# Fitting a helical minibinder to a Treponema DnaA ATPase domain

The surface we are looking at belongs to a DnaA ATPase domain-containing protein from Treponema sp. It takes in one face of a helix, the neighboring strands and the loops on either side, with aromatic and aliphatic side chains among scattered charges. A 64-residue minibinder lays two helices across it.

The target sequence: MPKSKQKKFRNNKFCKDFTFDSFITCEANKFVVTMPVEIARNPGKFYNPFLIYGESGVGKTYLAQAIGNYICANSKEFKVCYISSHSFNNEFADYTKDEKVDFLKSKYENLDVLILDDLQFLQEDEKFQETLYEILSKLKEKHAQIICTSTTTVSNLSLNLIKFFRDGFCIELLPSPLIENSKNK

The starting binder: MSRRERRAMGRAQARVLERMIDQNRALIEQTIERSPPGDPEAIEKIRHHTRMIRLLRRDVAELQ

Every structure and effect here is a computed prediction, and none has been checked in the laboratory. We compare each variant with the current lead, the best design up to that point.

At the outset, binder helix 1 runs from the target's Ala28 loop along the strand bearing Phe169 and Glu172. Helix 2 covers the target's Phe46 and Tyr47 at one end and Phe31 at the other.

## Around Tyr47 and the Phe169 strand

We begin with Leu27→Glu in helix 1 and Leu56→Met in helix 2, a pair predicted to diminish binding sharply. Binder Leu27 rests against the target's Tyr47, while Leu56 only grazes Thr34 and Met35. The variant has no reliable placement on the target. A carboxylate pressed against an aromatic ring is a plausible cause, but we cannot separate the substitutions.

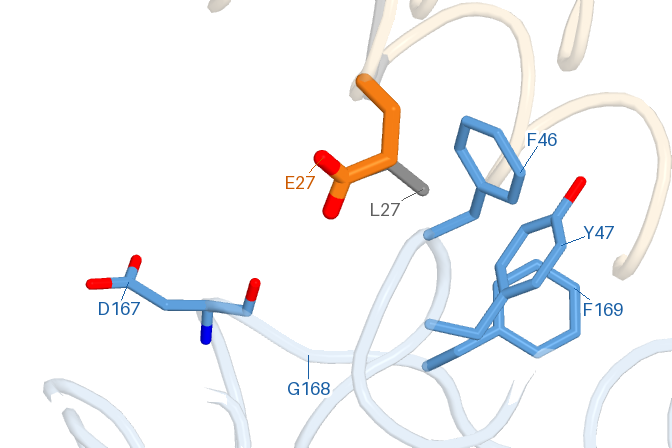
Leu27→Glu, overlaid on the earlier pose near Phe46, Tyr47 and Phe169, with the old side chain gray, the new one orange and target residues blue. Throughout, dashed lines are the polar contacts of just the one model drawn; the description keeps to bonds found in a majority of the models.

Glu18→Arg, in helix 1, is predicted to boost binding. Neither side chain makes a lasting contact with the target, and the only addition is binder Met52 settling against the target's Thr34. Reversing the charge might act indirectly, but the contacts offer no clear explanation. This variant becomes the current lead.

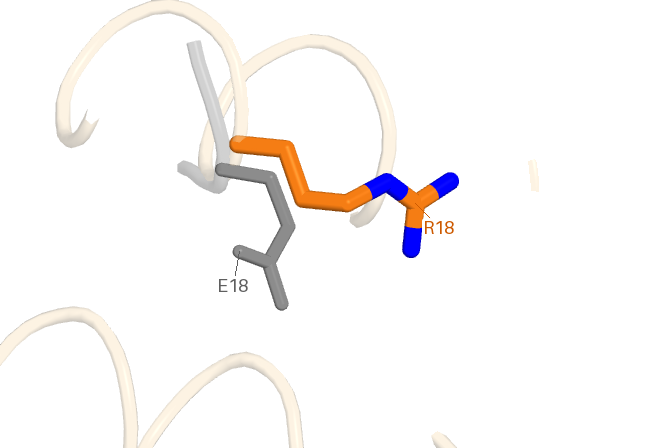
Glu18→Arg, with no target residue near enough to be drawn.

The calculation strongly disfavors Met20→Glu with Gln30→Lys, both in helix 1. Binder Met20 sits in a hydrophobic patch formed by the target's Val32, Met35, Phe169 and Ile171, whereas Gln30 just brushes Asp167. No dependable binding mode emerges. Burying a charge in that patch would be costly, though the lysine may share the responsibility.

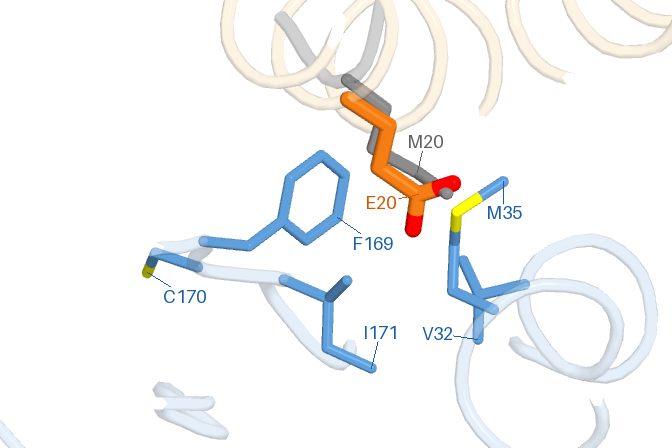
Met20→Glu, overlaid on the earlier pose among the target's Val32, Met35, Phe169 and Ile171.

Asn24→Gln, a turn along the same helix, is predicted to be highly deleterious. The binder's asparagine lies against the target's Tyr47 and hydrogen-bonds to it; with glutamine, the model cannot place the binder with confidence. The amide is preserved, so the extra methylene may be hard to accommodate in these surroundings.

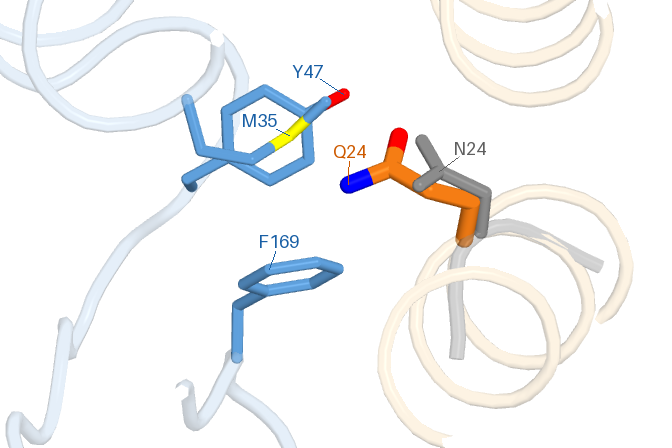
Asn24→Gln, overlaid on the earlier pose beside the target's Met35, Tyr47 and Phe169.

Gln30→Arg is predicted to be neutral. Where glutamine hardly reaches the target's Asp167, arginine lies against it, forms a salt bridge and hydrogen-bonds to its backbone. Binder Arg19 also pairs with Glu172, but His48 loses its hydrogen bond to the target's Tyr47, and Met52 leaves Thr34. Gains and losses may cancel, and we keep glutamine.

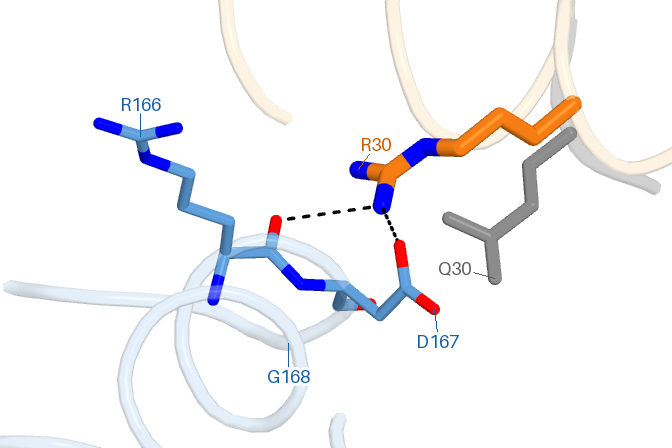
Gln30→Arg beside the target's Arg166, Asp167 and Gly168.

## The Ala28 and Lys45 loops and their neighbors

Combining Gln13→Tyr in helix 1 with Leu56→Glu in helix 2 leaves predicted binding about the same. Binder Gln13 hydrogen-bonds to the backbone of the target's Glu27 and Ala28 and touches Phe31 and Leu174. Tyrosine gives up those bonds and rests on Ala28 and Leu174, so its broad ring may compensate. Glu56 keeps only a trace of leucine's contact with the target's Met35. Neither substitution is retained.

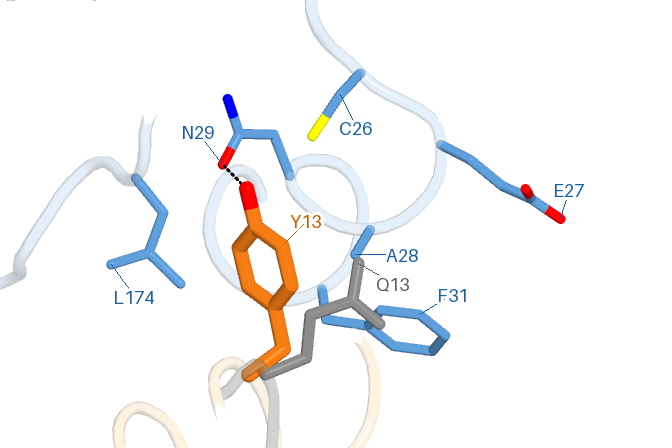
Gln13→Tyr near the target's Glu27, Ala28, Phe31 and Leu174.

Val16→Asn with Leu17→Met, neighbors in helix 1, is neither favored nor disfavored by the calculation. Valine touches the target's Glu172 and Leu174; asparagine lets go of Leu174 but adds a hydrogen bond to the Glu172 backbone. Methionine takes over leucine's place on Phe31. This looks like an even exchange, and the current lead stands.

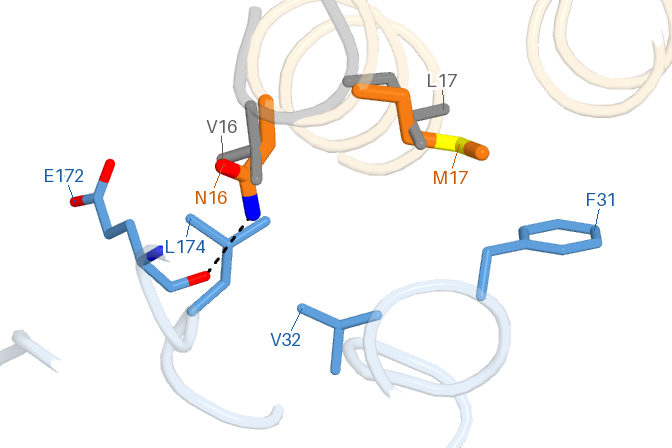
Val16→Asn and Leu17→Met with the target's Phe31, Val32, Glu172 and Leu174.

For Glu44→Phe, in helix 2, the prediction is a large loss of binding. The binder's glutamate forms a salt bridge with the target's Lys45. Phenylalanine cannot pair with that charge, and although Phe46 offers a ring nearby, the variant finds no convincing position. The charge pair may help hold this end of the helix in place.

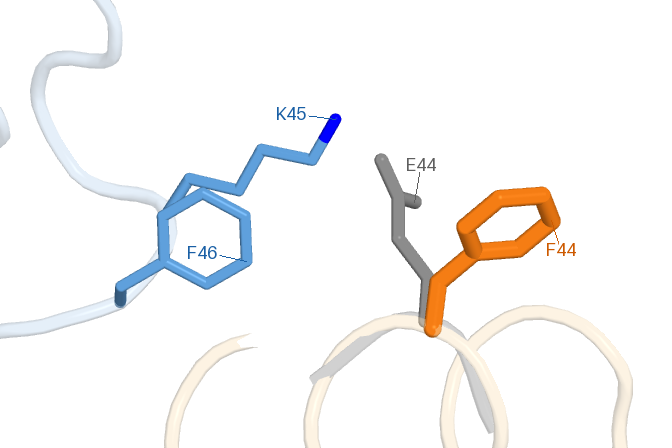
Glu44→Phe, overlaid on the earlier pose next to the target's Lys45 and Phe46.

Leu17→Pro, in the middle of helix 1, is predicted to diminish binding. Leucine's contact with the target's Phe31 disappears, as do the hydrogen bonds from binder Gln13 to Glu27 and Ala28. Proline lacks the backbone NH that would bond to the preceding turn, so it probably distorts the helix as well as removing a hydrophobic contact.

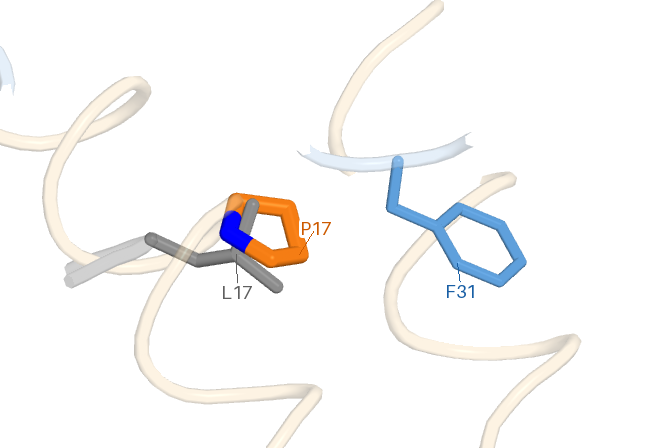
Leu17→Pro beside the target's Phe31.

Gln13→Leu is heavily disfavored by the calculation. Leucine cannot reproduce glutamine's hydrogen bonds to the target's Glu27 and Ala28, and the binder's placement becomes uncertain. Yet the tyrosine variant loses those bonds at little cost, so they cannot be the whole story. Perhaps leucine lacks both the amide and the broad surface that could stand in for it.

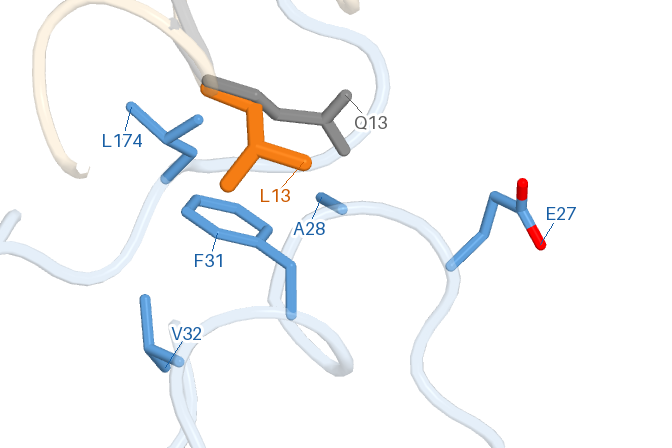
Gln13→Leu, overlaid on the earlier pose near the target's Glu27, Ala28, Phe31 and Leu174.

## The Met35 patch and the rim

Met20→Asn is predicted to be beneficial. Methionine spans the target's Val32, Met35, Phe169 and Ile171, while the shorter asparagine keeps only Phe169. Elsewhere, binder Arg19 pairs with Glu172, Leu56 reaches Thr34, and Asp59 hydrogen-bonds to Thr34, although Gln13 loses its bond to Glu27 and His48 its bond to Tyr47. A smaller, uncharged residue may let the helices settle more comfortably. Asn20 joins Arg18 in the current lead.

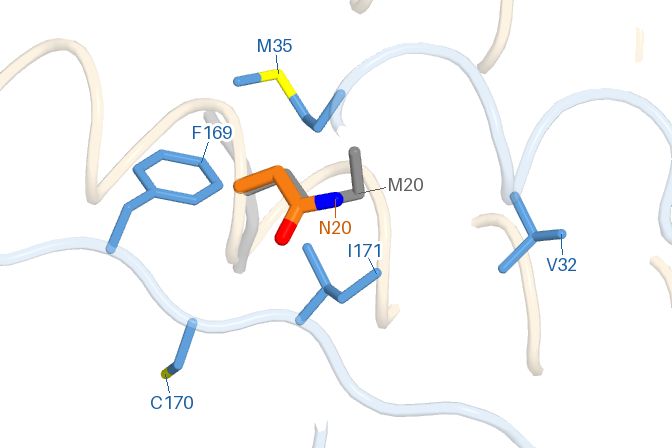
Met20→Asn among the target's Val32, Met35, Phe169, Cys170 and Ile171.

Leu56→Ala has little predicted effect on binding. Alanine is too short to maintain leucine's contacts with the target's Thr34 and Met35. Helix 1 gains contacts with Glu27, Phe31 and Leu174, while some around Phe46 and Tyr47 drop away. Position 56 appears to contribute little on balance, and leucine stays.

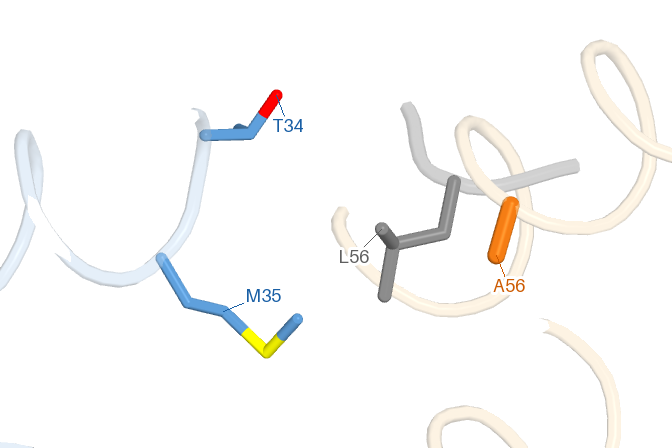
Leu56→Ala opposite the target's Thr34 and Met35.

Near the start of helix 1, Arg6→Thr is predicted to be neutral. Arginine has no persistent partner on the target, and threonine only skims Glu27. Binder Gln13 adds a hydrogen bond to the Phe31 backbone, but position 6 itself seems too peripheral to matter much. We keep arginine.

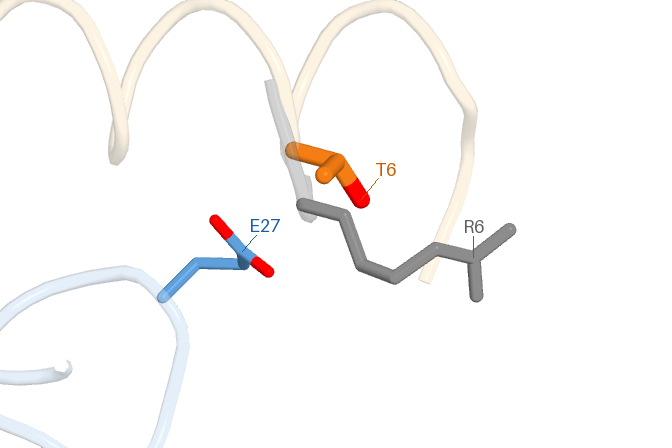
Arg6→Thr near the target's Glu27.

The calculation is indifferent to Met1→Tyr at the binder's N-terminus. In the current lead, methionine touches the target's Leu178; tyrosine touches Ile179 instead. One hydrophobic contact replaces another at a probably mobile chain end, and the substitution is not adopted.

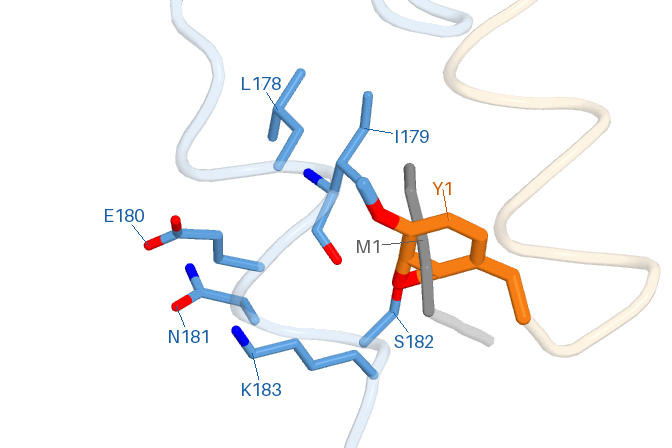
Met1→Tyr alongside the target's Leu178 through Lys183.

His48→Ser, in helix 2, makes no appreciable difference to predicted binding. Histidine lies against the target's Glu38, Phe46 and Tyr47, while serine reaches only Phe46. Meanwhile binder Asn24 gains contact with Phe169, and Met52 with Met35, which may offset the loss. Histidine remains, though its many neighbors evidently do not make it essential.

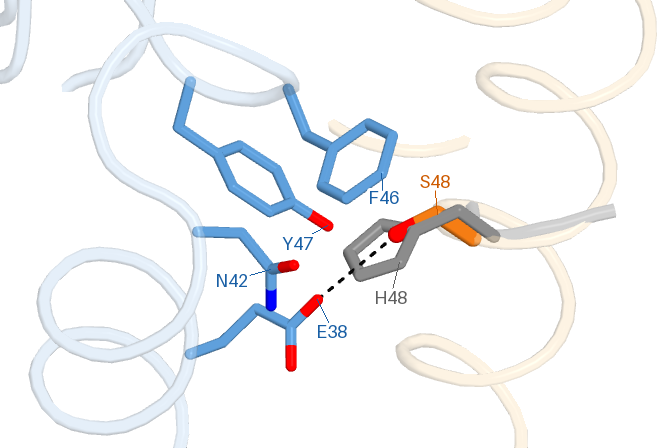
His48→Ser with the target's Glu38, Asn42, Phe46 and Tyr47.

## Across the aromatic residues, from Tyr47 to Phe31

Asn24→Gln in helix 1, together with Asp59→Phe in helix 2, is predicted to boost binding. Glutamine preserves asparagine's hydrogen bond and packing with the target's Tyr47, and extends to Phe169. Phenylalanine gives up aspartate's hydrogen bond to Thr34 and sets a ring against Phe31, where there was a carboxylate.

Recall that Asn24→Gln alone is strongly disfavored when the binder has Met20. Asn20 may now leave room for the longer amide, or Phe59 may compensate for it; we cannot credit either substitution separately. Both enter the current lead.

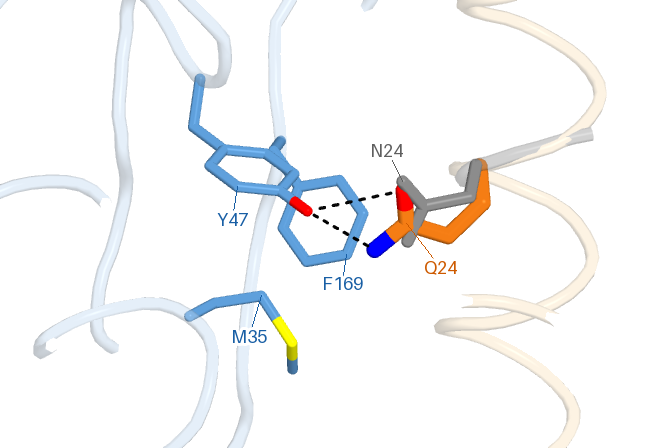
Asn24→Gln beside the target's Met35, Tyr47 and Phe169.

Asn20→Lys in helix 1 with Leu55→Ile in helix 2 is predicted to be severely deleterious. Binder Asn20 now touches the target's Met35 and Phe169 and hydrogen-bonds to the Cys170 backbone, while Leu55 scarcely meets Thr34. The variant has no well-defined docking position. Lysine would bring length and charge into a largely hydrophobic site, though β-branched isoleucine could also unsettle its helix.

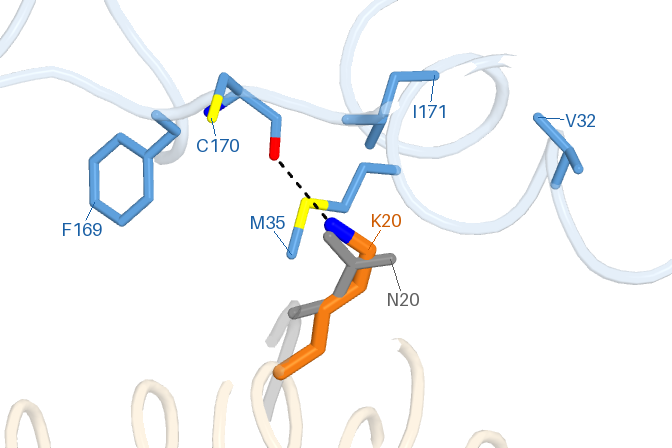
Asn20→Lys near the target's Val32, Met35, Phe169, Cys170 and Ile171.

Glu62→Met, near the end of helix 2, is predicted to be neutral. Both side chains lie against the target's Phe31. Glutamate's methylenes may already supply what this edge contact needs, and the current lead is unchanged.

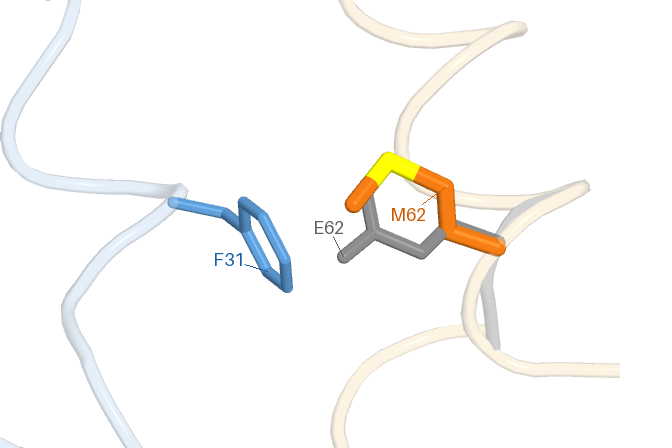
Glu62→Met against the target's Phe31.

## What this surface asks of a binder

The best design overall carries Glu18→Arg, Met20→Asn, Asn24→Gln and Asp59→Phe. The calculation favors it over the starting binder by a wide margin and places it on the target with confidence.

Its sequence: MSRRERRAMGRAQARVLRRNIDQQRALIEQTIERSPPGDPEAIEKIRHHTRMIRLLRRFVAELQ

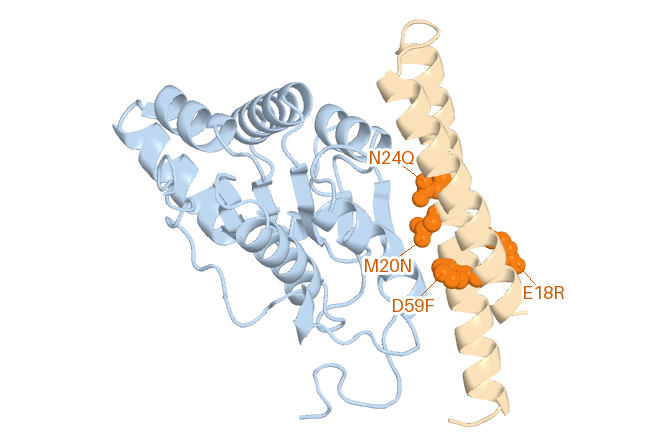
The whole final complex, with the target pale blue, the binder pale orange and the side chains that differ from the start as orange spheres.

The predictions favor a binder that combines hydrophobic cover with well-placed amides. The target's Phe31 is covered by binder Leu17, Phe59, Glu62 and Leu63, and Tyr47 by Gln24, Leu27, His48 and His49. At the center, a small neutral amide at position 20 is preferred to methionine, and both Asn20 and Gln23 hydrogen-bond to the target's Cys170 backbone. Glutamine at 24 is favored only in the company of Asn20 and Phe59.

Toward the edges, the calculations support keeping Gln13 against the backbone of the target's Ala28 loop and an acid at 44 opposite Lys45. Binder Arg19 and Arg34 also pair with the target's Glu172 and Asp167, though neither is varied here. Arginine is preferred to glutamate at 18 without touching the target. Positions 1, 6, 30, 48, 56 and 62 each tolerate a single substitution with no predicted gain.

The predictions argue against leucine at 13, proline at 17 and phenylalanine at 44. They also caution against a charge at 20 or an acid at 27, with less certainty, because each appears only alongside another substitution.